Editing a minibinder against an acyl-CoA thioesterase

The target, an acyl-CoA thioesterase from Chitinophagaceae, possibly one domain of it: MELKNSKFSTIIKVEQQHLDDVNHVNNVIYVQWMQDIASMHWNAYASDKLKDEVLWMIKRHEIDYYNQAFLHDELLMTTWTGEYSNVTWKRHYEIIRPADNKKIIVAASVWIPLDRKTQRPRRIDSELINMFA

The starting binder, a 78-residue miniprotein: SLLEEFLATLPTPEQRERFRRVFRGLFARFRELRRQGERRIPVVVNGKVYDLNDPRQREAFERAMIEAARRQLLRAEF

In silico complex, binder last:
Amino acid sequence: MELKNSKFSTIIKVEQQHLDDVNHVNNVIYVQWMQDIASMHWNAYASDKLKDEVLWMIKRHEIDYYNQAFLHDELLMTTWTGEYSNVTWKRHYEIIRPADNKKIIVAASVWIPLDRKTQRPRRIDSELINMFA
Amino acid sequence: SLLEEFLATLPTPEQRERFRRVFRGLFARFRELRRQGERRIPVVVNGKVYDLNDPRQREAFERAMIEAARRQLLRAEF
């Protein structure tokens, strides 16, 4: 079931600090952007209580690279939540370049919610699920 | 349109076409999402969330994107 607030987008301007020695966006930077947009999405909808109680730990990233991105490119990054289990929640990502409609990356990650105080995994319960409803 | 007013302020045809392609591509993408029935289309610019299903927020988003573009152009000219 797709949740109402499960999709979230941001606009990224490619700057010099994002580039590698061959003037393409460094592949590692995409991981940083994945974590950034996930954090933005959480912060946009999570209550102050949940922000104080939950720490999200990354278990896995998967990234497919399609086209290179270059200095001054404007990129549209979108993330959305996927399937969840008792303690894991899958997140999807896409980056496109709107100027020429080219796909830059498609990615996924698996996240585990931890209790901030104990740092032990907590259940993905209705409180967490309803945050994106 | 706010976009055409902004483009008219740019000194070169290359700058005008560059920004036109970006904005046209973005708006085409969001228009398709609305056609597909997405109830909310949240987009972040400079730490602020805009829901592009709301016409007033679409206008505010466009202004925010234009302001960001102006800042980038001024920086590049120095």

The site lies mostly on the target's strands. Residues K7 to I11 offer backbone for pairing with the binder's first strand, while L76, I96 and P98 form a nonpolar patch, flanked by E74 and E94, that faces its second helix. Every structure here, and every gain or loss in binding, is computed rather than measured.

Each variant is built on the current lead, initially the starting binder. Residues belong to the binder unless marked as the target's.

Q: L26 rests against target I11, L76 and P98, and F61 against target I11. True or false: L26V+F61E, written L26->V + F61->E, weakens predicted binding?

A: True, by a wide margin, and the variant cannot be reliably placed on the target. Shrinking one nonpolar side chain and charging another may leave target I11 poorly covered.

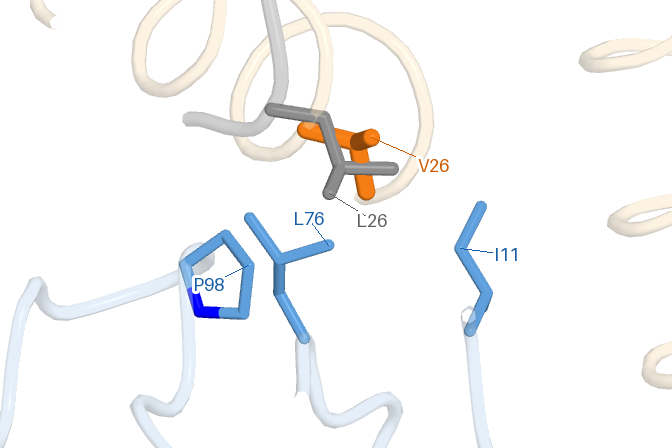
L26->V beside target I11, L76 and P98, with the old side chain gray, the new one orange and target residues blue. These views use one predicted model apiece and draw its polar contacts as dashes; a bond that most other predictions lack is treated as absent in the text.

Q: L26 has those same partners, and E38 forms a salt bridge with target K7. Is L26->I + E38->Q predicted to bind more strongly or more weakly?

A: More strongly, and it becomes the current lead. I26 keeps only target P98, while Q38 hydrogen-bonds to the backbone of target K7. An amide can donate that bond where a carboxylate cannot, which may help, though neither edit is tested alone.

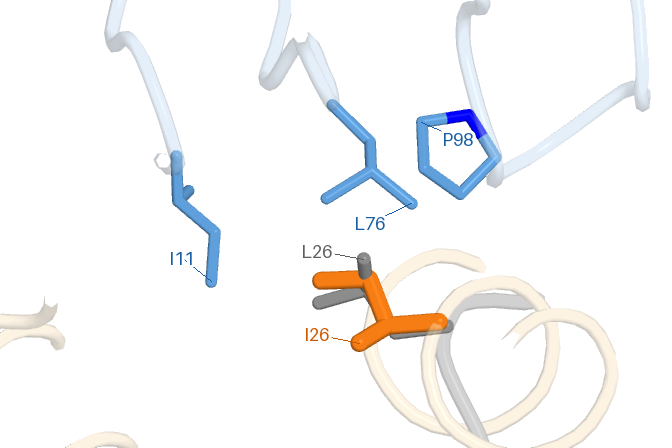
L26->I with target I11, L76 and P98.

Q: R40 lies against target Y45 and hydrogen-bonds with target S6, M131 and A133, while F61 meets target I11. How does R40->K + F61->Y compare in predicted affinity?

A: It falls far short, with no dependable bound structure. Lysine has fewer hydrogen-bond donors, and tyrosine adds a hydroxyl to a nonpolar spot; either might matter.

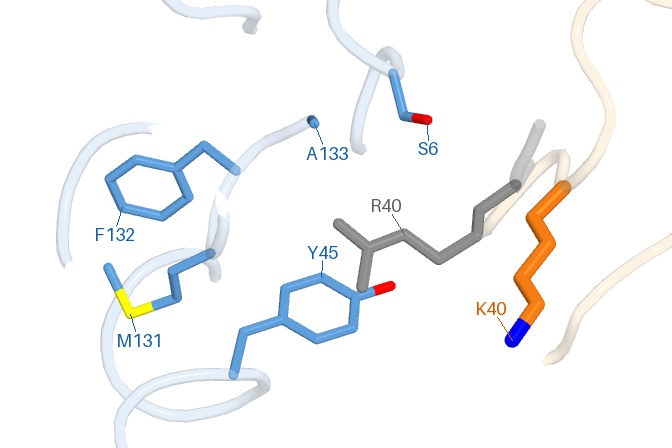
R40->K laid onto the earlier design's pose, near target S6, Y45, M131 and A133.

Q: R29 covers target L76 and I96 and pairs with target E94; R40 reaches the target's C-terminus. True or false: R29->V + R40->D lowers modelled affinity?

A: True, severely, and the binding position becomes uncertain. Valine may be too short to cover the patch, and aspartate may be repelled by the target's terminal carboxylate.

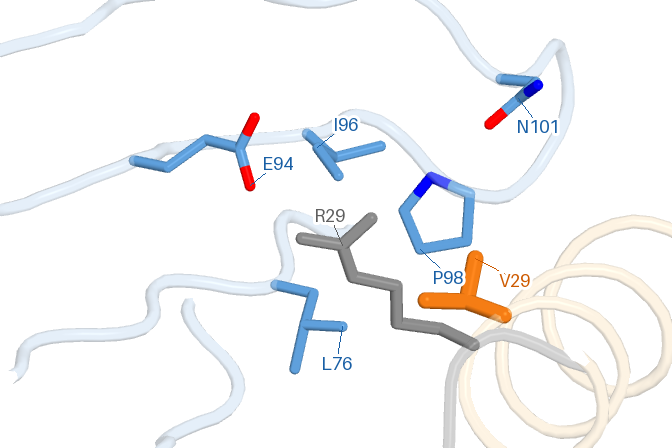
R29->V with target L76, E94 and I96.

Q: R75 forms a salt bridge with target E15, and R40 still bonds to the target's tail. Is R40->L + R75->V a stronger or weaker predicted binder?

A: Much weaker. L40 only grazes target S6, K7 and Y45, and V75 has no stable partner. Losing both arginines' polar contacts together is a plausible cause.

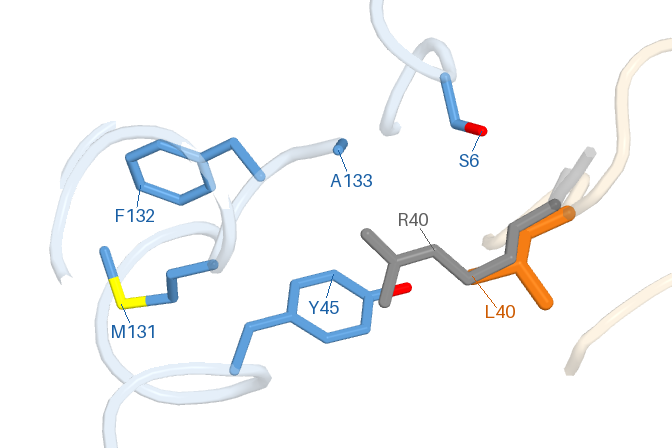
R40->L near target S6, Y45, M131 and A133.

Q: G25 skims target P98, and I26 sits against it. Where does G25->F + I26->L stand in computed affinity?

A: Far below the current lead, without a credible docked structure. The starting binder accommodates L26, so suspicion falls on F25, whose ring may crowd the helix against the target.

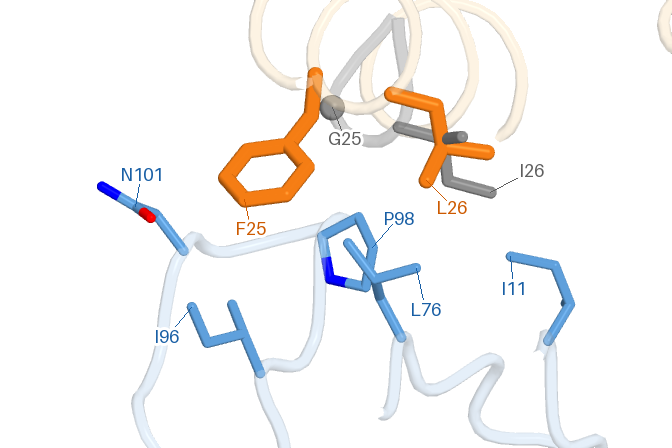
G25->F + I26->L near target I11, L76, I96 and P98.

Q: Q38 bonds to the backbone of target K7, and I66 has no regular target contact. True or false: Q38->E + I66->V reduces predicted binding?

A: True. E38 lies against target K7 without the hydrogen bond, and V66 stays out of contact. This supports a preference for the amide, although V66 could affect the binder's fold.

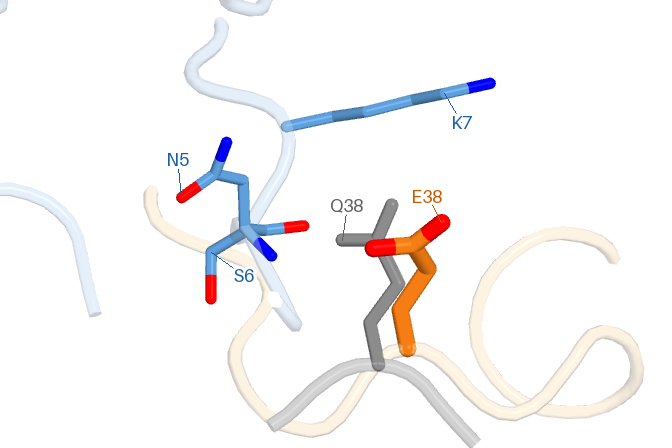
Q38->E beside target N5, S6 and K7.

Q: I26 touches target P98, while V44 meets target F8, T10 and M40 and pairs with the backbone of target S9. Is I26->V + V44->Y expected to be stronger or weaker?

A: Neither; it is about equivalent, so the current lead stays. V26 still reaches target P98 and Y44 keeps the pairing, which probably matters more than its size. The tolerance of V26 also points to F61->E in the first variant.

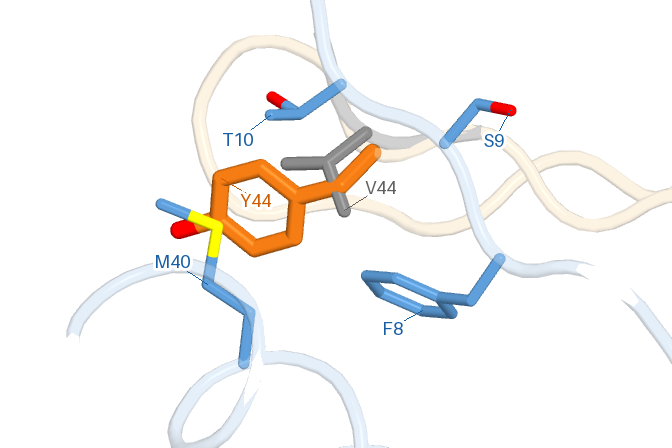
V44->Y with target F8, S9, T10 and M40.

Q: P42 lies against target K7, F8 and Y45 and pairs with target S9, while R40 holds the target's tail. How does R40->L + P42->K fare in predicted affinity?

A: It falls short. Both new residues make backbone bonds with target K7, but Q38 loses its own, and R40's bonds to the tail disappear. Without proline's rigidity, the loop may settle less favorably.

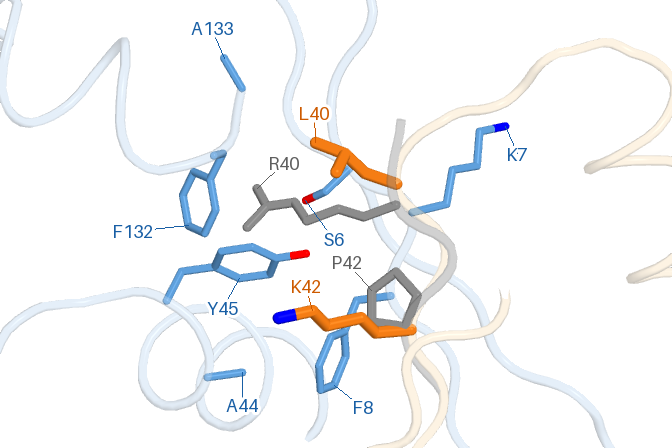
R40->L + P42->K near target S6, K7, F8, Y45 and A133.

Q: V22 contacts target E74, and L33 just brushes target K7. True or false: V22->L + L33->F weakens modelled binding?

A: False; it improves, and both edits enter the current lead. L22 now also reaches target P98, and F33 settles against target K7 and T78. The larger nonpolar side chains probably fill spare room along the helix.

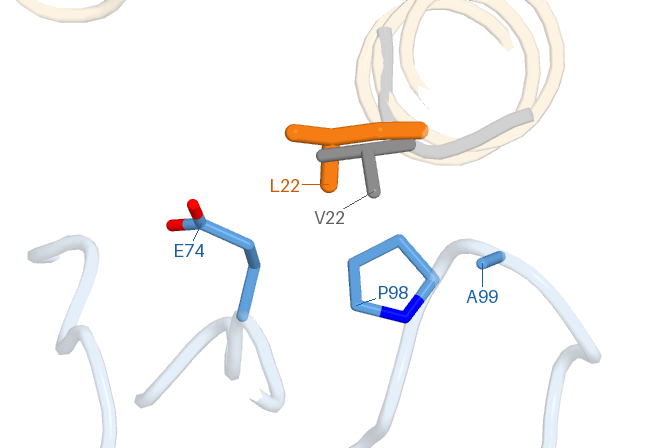
V22->L with target E74, P98 and A99.

Q: V49 touches target F8, and E67 has no lasting target partner. Is V49->M + E67->A a stronger or weaker predicted binder?

A: Neither, and it is not kept. The longer M49 adds target A44 while A67 remains out of contact, so extra reach brings no evident gain here.

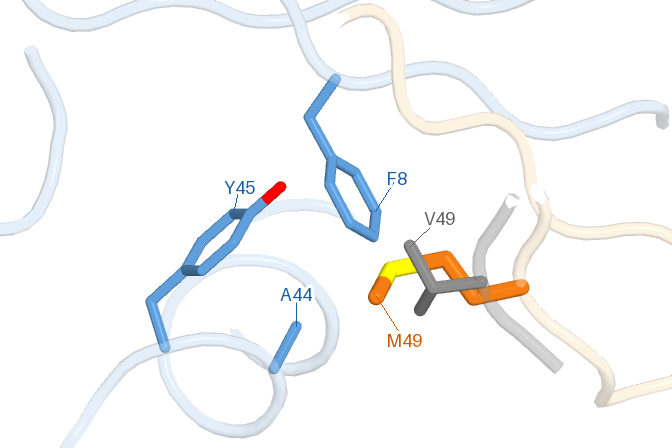
V49->M with target F8, A44 and Y45.

Q: R40 contacts target Y45, M131 and A133, and V49 target F8. How does R40->H + V49->M compare in expected affinity?

A: It closely matches the current lead, which stays. M49 again reaches target A44, while H40 merely brushes target S6. R40's bonds appear dispensable here, so the earlier losses may owe much to the accompanying edits.

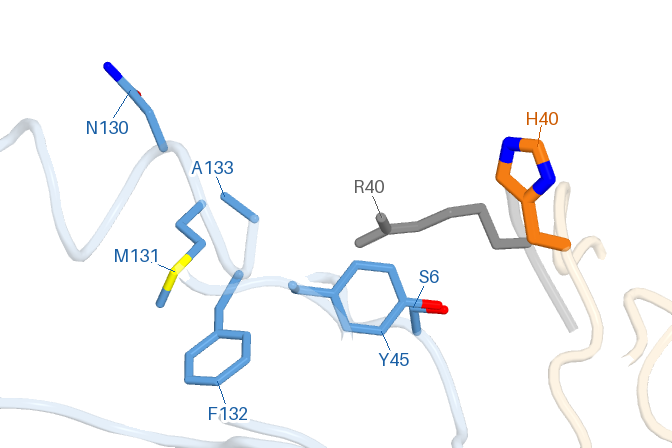
R40->H near target S6, Y45, M131 and A133.

Q: R21 leans on target A99, and F61 on target I11. True or false: R21->E + F61->L lowers predicted affinity?

A: True, sharply. E21 still touches target A99, but L61 loses its target contact. The new negative charge may be unwelcome near target D100, or F61 may be needed to support the binder's fold.

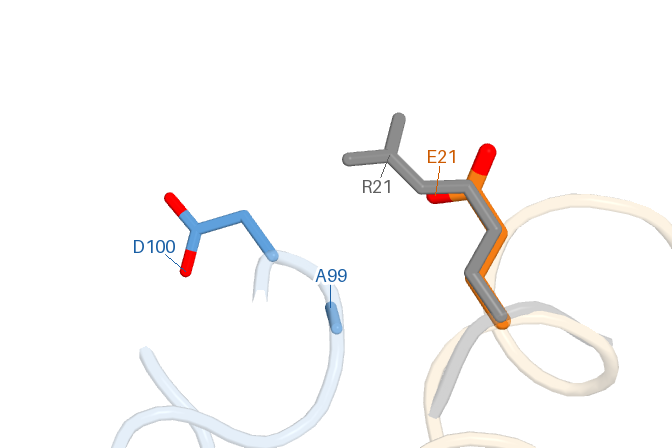
R21->E beside target A99 and D100.

Q: R40 again holds the target's tail, while V44 touches target F8 and pairs with target S9. Is R40->F + V44->A modelled as stronger or weaker?

A: Neither, so the current lead stands. F40 only grazes target S6, and A44 keeps both partners and adds a bond to target T10. Position 44 seems to work largely through its backbone.

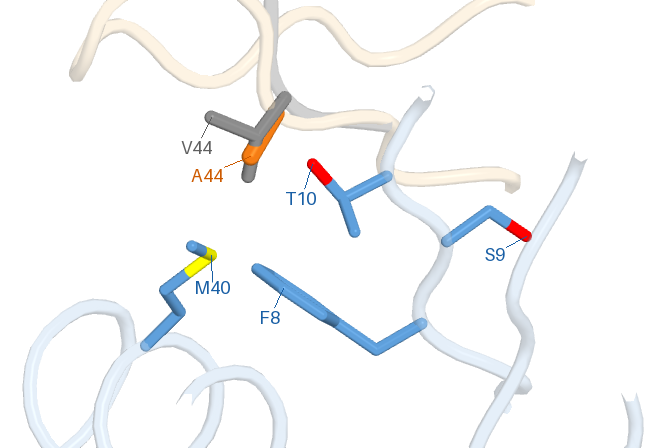
V44->A with target F8, S9, T10 and M40.

Q: Q15 has no consistent target contact; R29 covers target L76 and I96 and pairs with target E94. How does Q15->H + R29->H compare in predicted binding?

A: About equally, and it is set aside. H15 stays out of contact, and H29 covers the same nonpolar pair without the salt bridge. That cover may matter more than the charge.

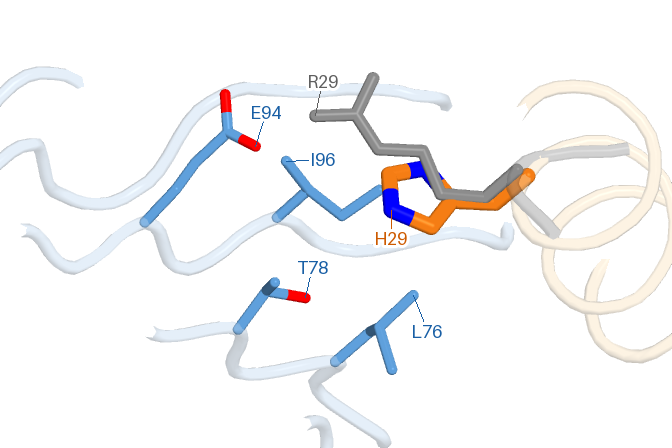
R29->H with target L76, T78, E94 and I96.

Q: Neither N46 nor A76 regularly touches the target. True or false: N46->E + A76->G weakens computed binding?

A: False; it strengthens, giving a new current lead. E46 has no stable partner and G76 only skims target H72, so their contacts do not explain the gain. Elsewhere, V43 and V44 pick up target I11 and T10, while F61 loses target I11.

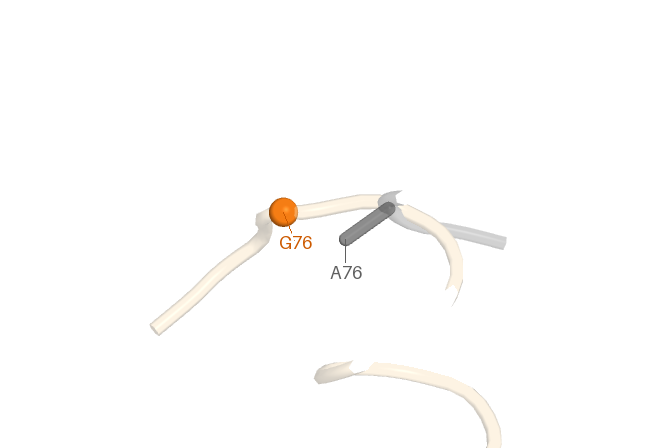
A76->G, with no target residue close enough to draw.

Q: L22 lies against target E74 and P98, and P42 against target K7 and F8. Is L22->H + P42->V predicted to be stronger or weaker?

A: Far weaker. H22 gains a hydrogen bond to target E74 and V42 a backbone bond to target K7, but Q36 and Q38 lose theirs to that lysine. Removing proline may again disturb the loop, and histidine may suit target P98 less than leucine does.

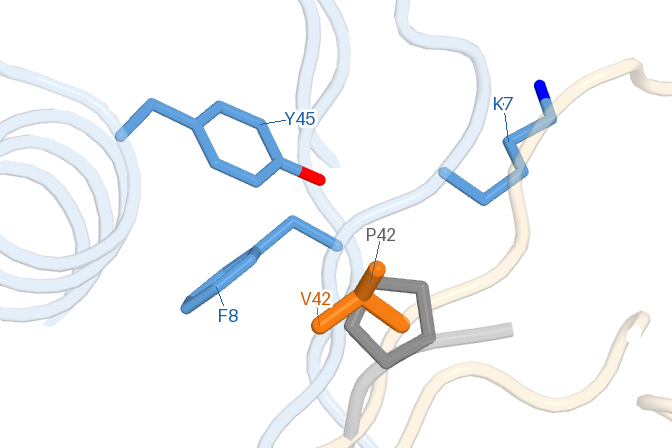
P42->V with target K7, F8 and Y45.

Q: R18 bonds to the backbone of target H72, V49 touches target F8, and L52 has no regular target partner. How does R18->Y + V49->M + L52->V compare in predicted affinity?

A: It outperforms the current lead and replaces it. Y18 rests on target A99, M49 adds target A44, and V52 stays out of contact. Earlier M49 variants were neutral, hinting at Y18 or V52, though neither is isolated.

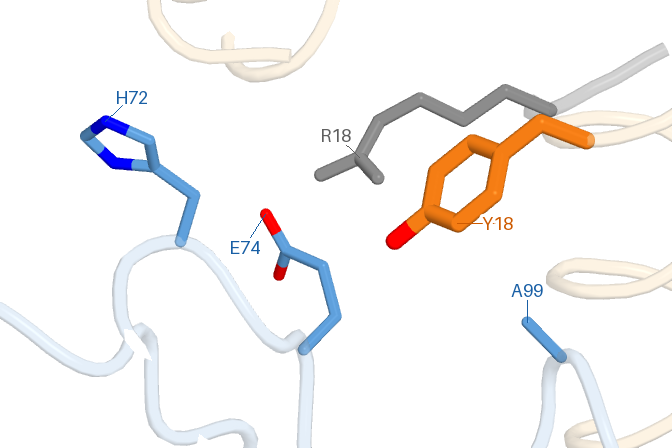
R18->Y with target H72, E74 and A99.

Q: R39 makes a backbone bond with target K4, and F78 brushes target H72. True or false: R39->D + F78->I reduces modelled affinity?

A: False; it is about unchanged, and the edits are not kept. D39 forms a salt bridge with target K4, and I78 loses contact. Water probably weakens a charge pair at this loop edge.

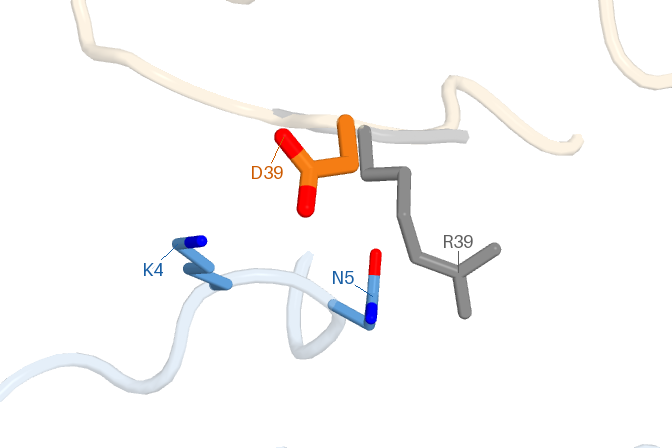
R39->D beside target K4 and N5.

The best design overall carries R18->Y + V22->L + L26->I + L33->F + E38->Q + N46->E + V49->M + L52->V + A76->G. It is predicted to bind far better than the start, through a confidently modelled interface.

Its sequence: SLLEEFLATLPTPEQREYFRRLFRGIFARFREFRRQGQRRIPVVVEGKMYDVNDPRQREAFERAMIEAARRQLLRGEF

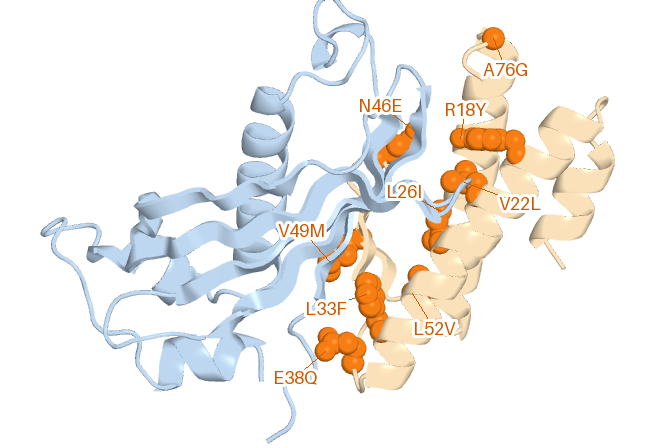
The final complex, target pale blue and binder pale orange, with side chains that differ from the start as orange spheres.

The predictions favor a binder that pairs residues 42 to 44 with the target's strand at S9 to I11. Proline is favored at 42, while 44 accepts small or large side chains. Just before this strand, glutamine at 38 suits the backbone of target K7.

Along the helix, they favor nonpolar bulk: leucine at 22 and isoleucine or valine at 26 against target P98, phenylalanine at 33 against target K7 and T78, and tyrosine at 18 against target A99. Position 29 seems to need enough reach to cover target L76 and I96, with or without a salt bridge.

Because edits come in groups, the cautions are inferences. The predictions argue against bulk at 25, histidine at 22, acids at 21 or 38, and replacing P42 or F61, even though F61 ends up without a regular target contact. Extra hydrogen bonds or salt bridges alone do not reliably improve predicted binding.